# Designing a nanobody against cyclopentanol dehydrogenase

The target is a cyclopentanol dehydrogenase from Rhodobacterales. The site in question combines loops and helices, with nonpolar, polar and charged side chains close together.

Target sequence: MSARTRRGTMKEGEMKLAGKVVLVTGGGRGIGAAIVRRFAAEGATVAIADIDTRPAEALAADLAGSATGAVFAVSLDVTRSDNWERVIADIAAAHGGVDVLINNAGIYENLPLEEVSDDAWDRMMEVNAKGPFLGARAVMPVMRKRGGGAIVNVSSMAGITGSRASHYSSSKGAVRLLTKSVALLGAPLIRCNSVHPGMVETEMAKAAVAAPGAREQRVAAIPLGRFADPSEIASVVVFLASDEASFITGAEIPVDGGGALA

Starting nanobody: QVQLQESGGGVVGPGGSLRLACAFSGRGFGRYVVAWFRQTPGEERDFVAAINPRGDRTSYGDFVEGRFTITRDNAKNTVNLQMNFLKPEDTADYYCAALRPRGLYDDEEYWGQGTQVTVSS

A model of the two together, with the target as the first chain:
């Protein structure tokens, strides 16, 4: 009967990540930028890691007026273990640790199997698969020392269903199983889950479906009848990183509008 | 092996009707989105219509203006395009295409060879 909102507490209750320190790789654009915006809106301190810091710096400046935690750019090549060690140590020294790691950095390339060079294969695996491994390895000791943590790996539906982009789908499939290993090894203190986006409204997606009718044909295949907004991926990532997901680990979560079921 | 075969093209006067059919051979027809495209020589392909695997969602190009209807019969592995009130500008080669949806930008498309529609006065 008297279920009333308390004055001011609804906004505080909406800050699910207040006091948490979050590292997001590939956070300067696309899905990564949406993830950063959502963690900042939930009260987190957010390190925006990218190999090119310019978009990350612009995003940090944009959020500075509204964020309650610090939001800042860091330079990180996810393929280099010395970069991970430096970035984790610097964040821990400045902010007390790392509570959440979002492995979102990735590359995409679609080539016929016979045209994928050894170098193209190696590069795809280094960024998309080795990167998340190096991140988990670097961050887990810091998370344990702090009493726990959460890791969310951004894979793809291509990592579940496969795709014509053989090296891409292989790399995203590797992330799917890495997630389960990290979940087992991190328990009980560290949770690790993967999200598997389908079609998402990004600048890359707009280019990929620019041909007449290409968008309509893809949309017809999606039960929810549209591409996802990047914020819809971000919402799942934030949920999995939050204490509301305390009994979820080792899970693979499709965010594809039902596309794989159609 | 997925293969598509269009039929039903021909010559018709303005205001006439034609019914195109797209026959699908291979496994899994009920999992494919099927679409119709058209092309006039020297021009880009135009999207005509699409129908989802279950047949309960359809979409049409703006130029269709309610004149065409796409349907599918999953028991017979066919998709039909009923074209009414045809205009000379509807003259084109009409192609069906099938897409097995996995929610991926690189989903594989299969194309038929096309059927010619000519609307002449």
């Amino acid at each position: 009967m008297s279920a009333r909102t308390r004055r001011g507490t609804m906004k505080e209750g909406e800050m699910k990540l207040a006091g948490k320190v979050v590292l997001v790789t590939g956070g300067g654009r696309g899905i990564g930028a949406a993830i950063v915006r959502r963690f900042a809106a939930e009260g987190a301190t957010v390190a925006i890691a990218d190999i090119d810091t310019r978009p990350a710096e612009a995003l940090a400046a944009d959020l500075a007026g509204s964020a309650t935690g610090a939001v800042f750019a860091v330079s990180l090549d996810v393929t280099r273990s010395d970069n991970w060690e430096r970035v984790i140590a610097d964040i821990a020294a400045a902010h007390g640790g790392v509570d959440v790691l979002i492995n979102n950095a990735g590359i995409y390339e679609n080539l016929p199997l016979e045209e994928v060079s050894d170098d193209a294969w190696d590069r795809m695996m280094e960024v998309n698969a080795k990167g998340p491994f190096l991140g988990a390895r670097a961050v887990m000791p810091v998370m344990r020392k702090r009493g726990g943590g959460a890791i969310v790996n951004v894979s793809s539906m291509a990592g579940i269903t496969g795709s014509r982009a053989s090296h891409y789908s292989s790399s995203k499939g590797a992330v799917r199983l890495l997630t389960k290993s990290v979940a087992l090894l991190g328990a009980p203190l560290i949770r690790c889950n993967s999200v598997h986006p389908g079609m998402v409204e990004t600048e890359m997606a707009k280019a990929a479906v620019a041909a007449p009718g290409a968008r309509e044909q893809r949309v017809a295949a999606i039960p929810l009848g549209r591409f996802a907004d990047p914020s819809e991926i971000a919402s799942v990532v934030v949920f999995l990183a939050s204490d509301e997901a305390s009994f979820i680990t080792g899970a693979e979560i499709p965010v594809d509008g039902g596309g794989a079921l159609a | 092996q997925v293969q598509l075969q269009e039929s039903g093209g021909g010559v018709v006067g303005p205001g006439g009707s034609l019914r195109l059919a797209c026959a699908f051979s291979g496994r899994g027809f009920g999992r494919y989105v099927v679409a119709w495209f058209r092309q006039t020589p020297g021009e880009e392909r135009d999207f005509v219509a699409a129908i989802n695997p279950r047949g309960d969602r359809t979409s049409y190009g703006d130029f269709v203006e309610g004149r065409f209807t796409i349907t599918r019969d999953n028991a017979k592995n066919t998709v039909n395009l009923q074209m009414n009130f045809l205009k000379p500008e509807d003259t084109a080669d009409y192609y069906c295409a099938a897409l097995r949806p996995r929610g991926l930008y690189d989903d594989e498309e299969y194309w038929g060879q096309g059927t010619q529609v000519t609307v002449s006065s």

All structures and binding outcomes here come from computation, not measurement. Numbering is sequential along each chain rather than by an antibody scheme. Substitutions are always in the binder, and each mutant is compared with the current lead, the best design so far.

## G103L and L104T

The starting design has no reliable pose, so these CDR3 residues have no assignable contacts. What happens when glycine becomes leucine and its neighbour becomes threonine?

Result: The mutant scores below the start. It also lacks a reliable pose, leaving no structural explanation.

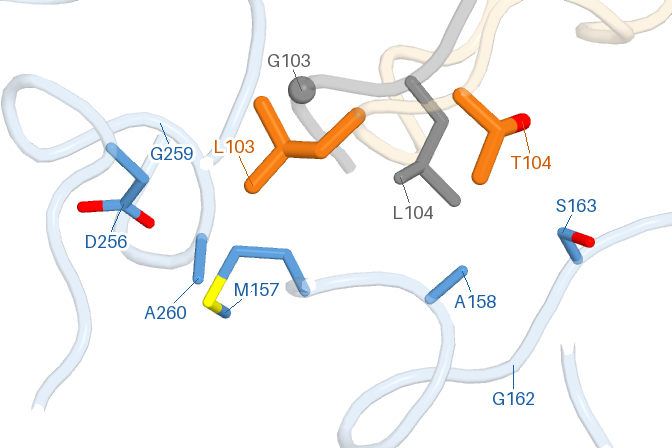
G103L and L104T near target M157, G162 and S163, with old side chains gray, new ones orange and target residues blue. Each close-up shows one of several predicted models, with close polar atoms joined by dashes; a bond that most other predictions lack is treated as absent in the text.

## Y105W

Y105, also in CDR3, likewise has no assignable partners. How does tryptophan compare?

Result: Y105W is predicted to improve binding and becomes the current lead. A pose emerges, with W105 against target M199, A205, A208, V209 and F227 and its backbone hydrogen-bonded to target R218. The broad indole probably suits this nonpolar patch.

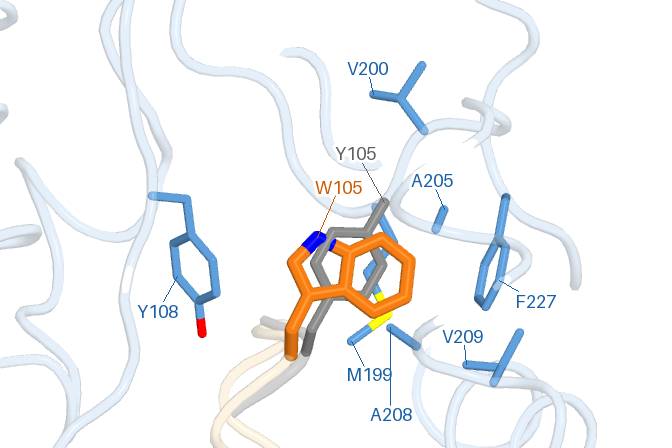
Y105W with target M199, A205, A208, V209 and F227.

## D106N

CDR3's D106 contacts target N110 and R164 and hydrogen-bonds to S163 and the A165 backbone. What does a neutral amide do here?

Result: The modelled interface deteriorates sharply, and no dependable pose remains. Asparagine is similar in size, so negative charge near target R164 probably matters.

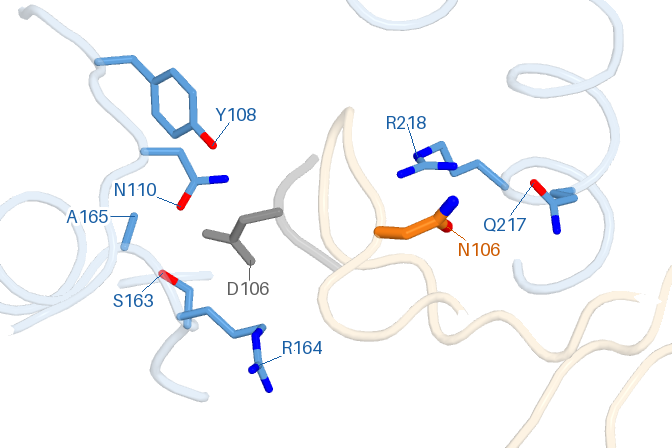
D106N, laid onto the earlier design's pose, with target N110, S163, R164 and A165.

## R102L

R102 in CDR3 only grazes target R164. How does leucine fare?

Result: It scores below the current lead. L102 packs against target R164, and other contacts form with Q217 and R218, but binder L104 loses target M157 and S163. The cost may lie in that neighbour's shift.

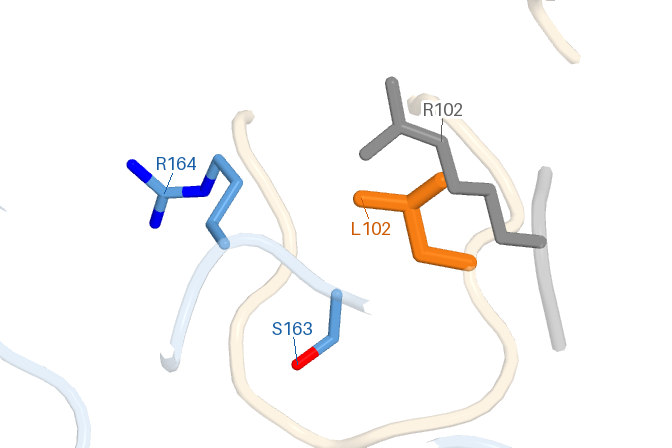
R102L beside target S163 and R164.

## P101I

CDR3's P101 rests on target A221. What follows from isoleucine?

Result: The modelled interface improves, and I101 is carried forward. It reaches target M199 and R218 as well as A221, while binder V33 and A35 gain target Q217 and binder N52 gains A220. Wider nonpolar packing apparently outweighs contacts lost at binder L104 and D106.

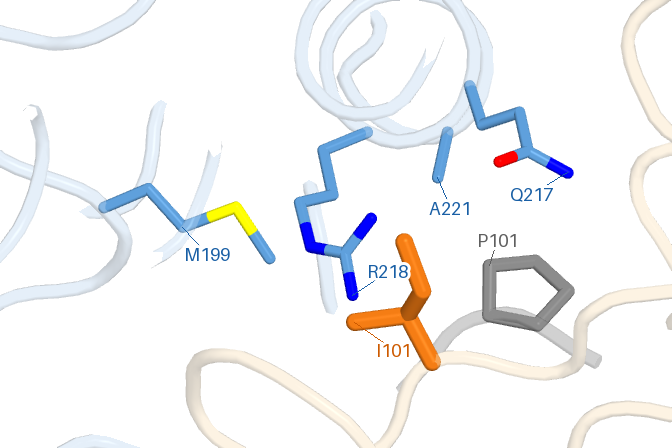
P101I with target M199, R218 and A221.

## R57N

In CDR2, R57 hydrogen-bonds to the backbone of target A220 and I222. What changes with asparagine?

Result: R57N is predicted to impair binding severely. Only the I222 bond survives, suggesting that arginine's reach and multiple donors let it bridge both positions.

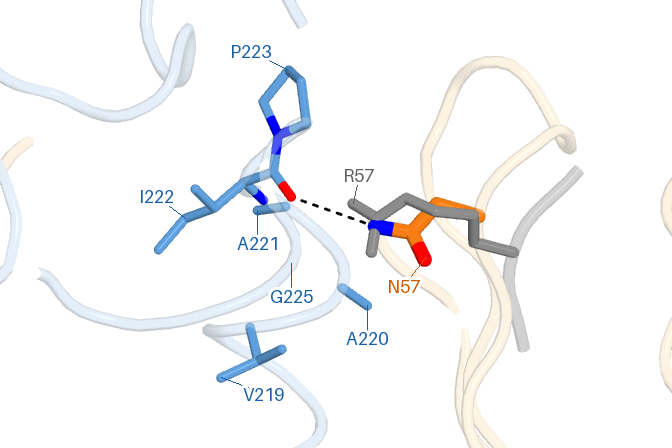
R57N with target A220, A221 and I222.

## P53K

CDR2's P53 lies in slight contact with target A220. How does lysine compare?

Result: The mutant scores far below the current lead and has no trustworthy pose. So slight a contact cannot explain this, though proline may help shape CDR2.

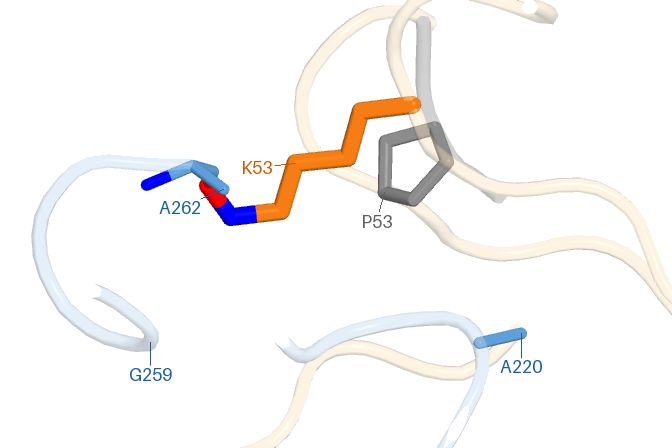
P53K near target A220, G259 and A262.

## G103S and E109S

In CDR3, G103 brushes target M157, T161, G162, S163 and M199, while E109 brushes Q217. What is the effect of serine at both?

Result: The modelled interface deteriorates greatly. S103 lies loosely by target Y108, M199 and R218, and S109 has no lasting partner. Despite some new packing, binder V33 and A35 lose target Q217 and binder F37 loses G213. The binder seems to shift, and either substitution could be responsible.

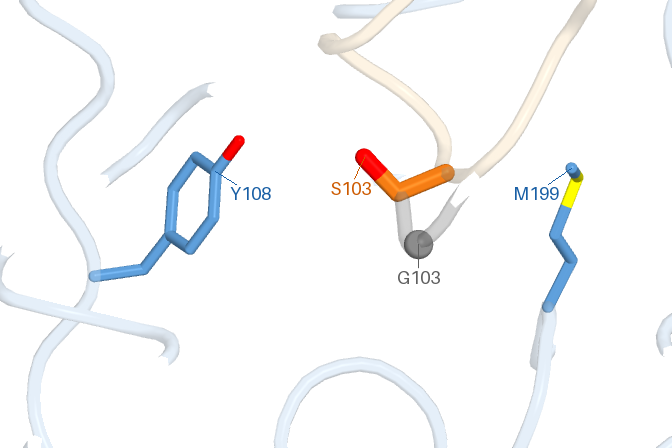
G103S with target Y108 and M199, the old binder laid onto the new pose.

## L99F

L99 in CDR3 packs against target Q217. What does an aromatic ring do here?

Result: L99F is predicted to impair binding. F99 touches target Q217 and R218, but binder V33 loses Q217, perhaps crowded away by the ring.

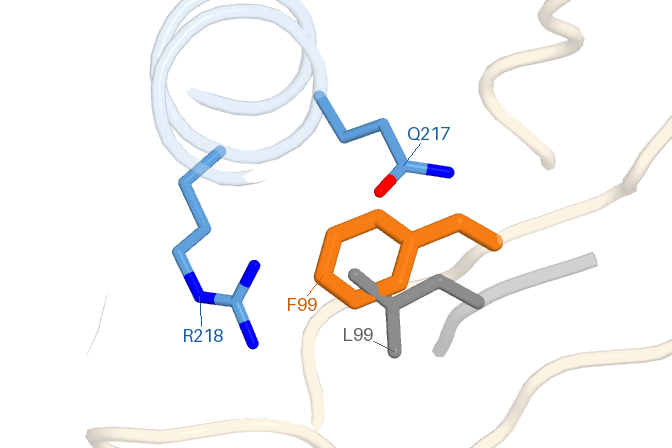
L99F with target Q217 and R218.

## W105F

W105 now contacts target Y108, M199, A205, A208, V209 and F227, with a backbone bond to R218. How does phenylalanine compare?

Result: It scores far below the current lead. F105 keeps only target Y108 and A208, and target M199 passes from binder I101 to L104. A single ring seems too small to span the patch.

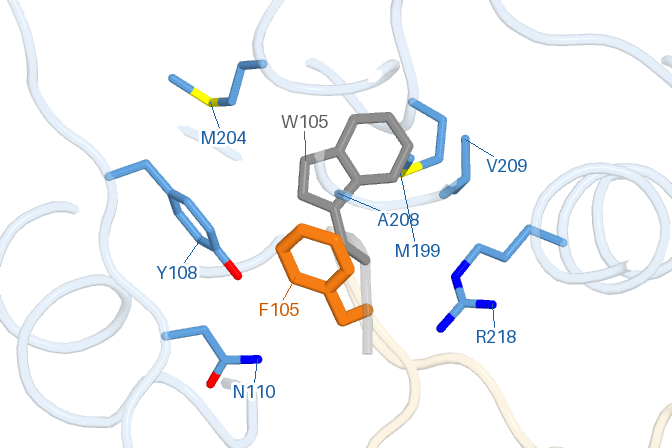
W105F with target Y108, M199, A208 and V209.

## N52D and I101L

CDR2's N52 sits against target A220, and I101 against M199, R218 and A221. What comes of aspartate and leucine, respectively?

Result: The modelled interface deteriorates. D52 only skims target A220, L101 misses M199, and binder W105 trades V209 and F227 for M204. Looser packing is a plausible cause, but the two effects cannot be separated.

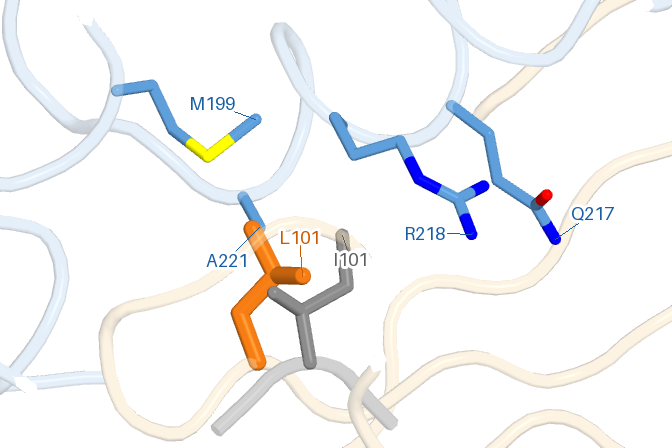
I101L with target M199, R218 and A221.

## W105Y

W105 still covers the patch around target M199 and A205. What does tyrosine do now that I101 is present?

Result: The reversion is predicted to impair binding heavily, and the pose becomes uncertain again. As with phenylalanine, the smaller ring probably covers too little surface.

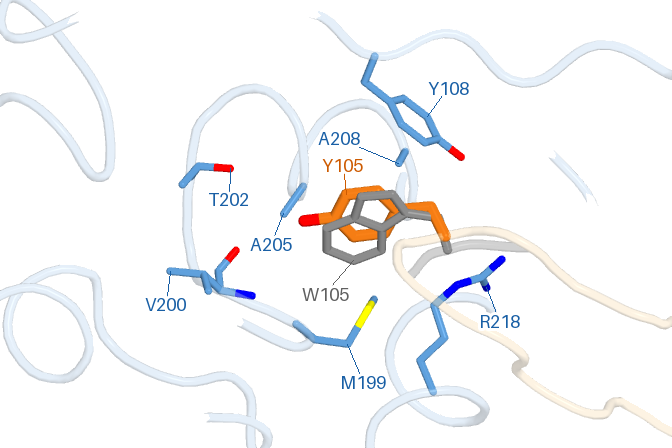
W105Y with target Y108, M199, A205 and A208.

## R102L and L104D

R102 now grazes target T161 and G162, while L104 packs against Y168 and G198. How do leucine at 102 and aspartate at 104 fare together?

Result: The pair scores far above the current lead and replaces it. D104 hydrogen-bonds to target S156 and Y168 while retaining G198, and L102 lies against S163 and R164. Binder D106 gains a hydrogen bond to target N110 and a salt bridge with R164, although binder I101 and W105 lose some packing.

A carboxylate plausibly suits the two target hydroxyls. However, L104D is not tested alone, and R102L alone scores below an earlier lead, so the credit belongs to the pair.

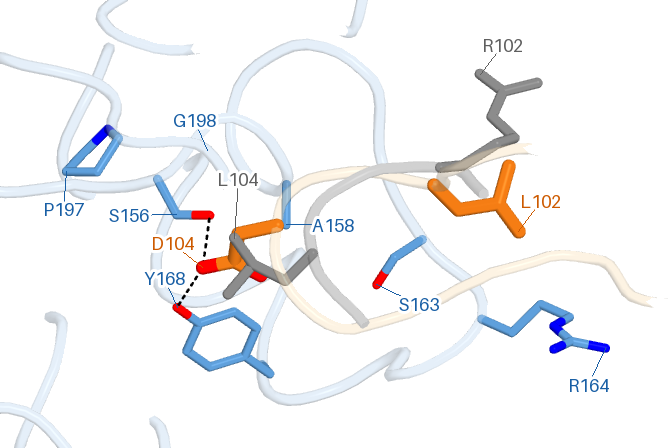
R102L and L104D with target S156, S163, R164, Y168 and G198.

## D104W

D104 bonds to target S156 and Y168 and touches G198. What happens with tryptophan?

Result: The modelled interface deteriorates markedly. W104 packs against target Y108, Y168, G198 and V200, but aspartate's hydrogen bonds disappear, as does binder G103's backbone bond to target T161. Polar pairing appears to matter more than bulk here.

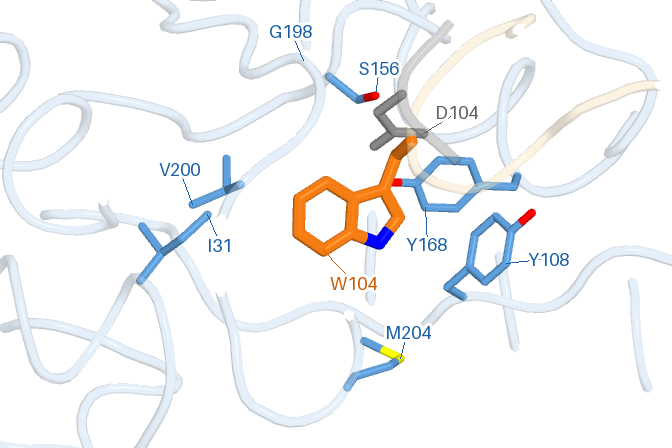
D104W with target Y108, S156, Y168, G198 and V200.

## G103W and E109Y

G103's backbone hydrogen-bonds to target T161, and E109 bonds to Q217. How do two aromatic replacements fare?

Result: The mutant scores far below the current lead. Both new residues bond to the same partners, and W103 adds packing that includes target M157, A158 and M199. Yet binder D104 exchanges target S156 and Y168 for S163 and the R164 backbone. That displacement may be the cost, though neither substitution is isolated.

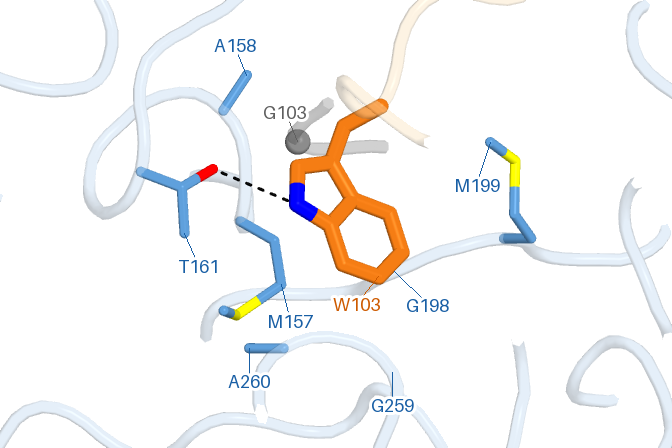
G103W with target M157, A158, T161 and M199.

## D106H

D106 hydrogen-bonds to target N110 and the R164 backbone, touches S163 and forms a salt bridge with R164. What does histidine bring?

Result: D106H is predicted to impair binding greatly. H106 bonds to target Y108 and S163, but the salt bridge is gone and binder E109 loses its bond to target Q217. As with asparagine, the missing negative charge is the likely reason.

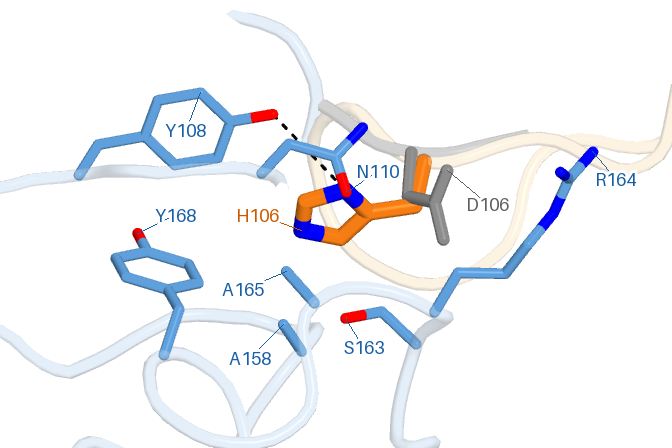
D106H with target Y108, N110, S163 and R164.

## The final design

The best design overall carries P101I, R102L, L104D and Y105W. It scores far above the start and has a confidently predicted interface.

Final nanobody: QVQLQESGGGVVGPGGSLRLACAFSGRGFGRYVVAWFRQTPGEERDFVAAINPRGDRTSYGDFVEGRFTITRDNAKNTVNLQMNFLKPEDTADYYCAALRILGDWDDEEYWGQGTQVTVSS

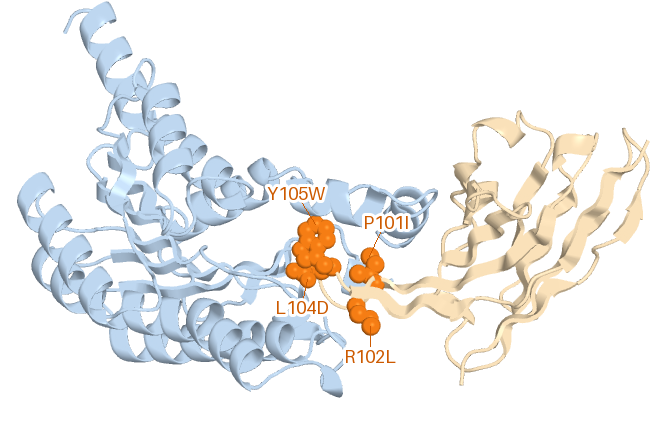
The whole final complex, with the target pale blue, the binder pale orange and side chains that differ from the start as orange spheres.

## What this target wants from a binder

The predictions favor a CDR3 that combines acidic and nonpolar side chains. Binder D104 pairs with the hydroxyls of target S156 and Y168, and binder D106 and D107 form salt bridges with target R164 and R218, respectively. Tryptophan is preferred at binder 105, finally resting on target M204 and A205, and isoleucine at 101, against target M199, A221 and I222. Leucine at 102 is favored only as tested alongside D104.

Outside CDR3, the predictions favor arginine at binder 57 to reach the target backbone at A220 and I222, with proline kept at 53. Binder V33, A35, F37, L99 and E109 gather around target Q217.

The models argue against smaller rings at 105, loss of charge at 106, a shorter residue at 57, lysine at 53 and aromatic bulk at 99 or 104. Keeping G103 also looks prudent, although it is only ever changed in pairs. Added contacts tend not to pay when they displace existing ones.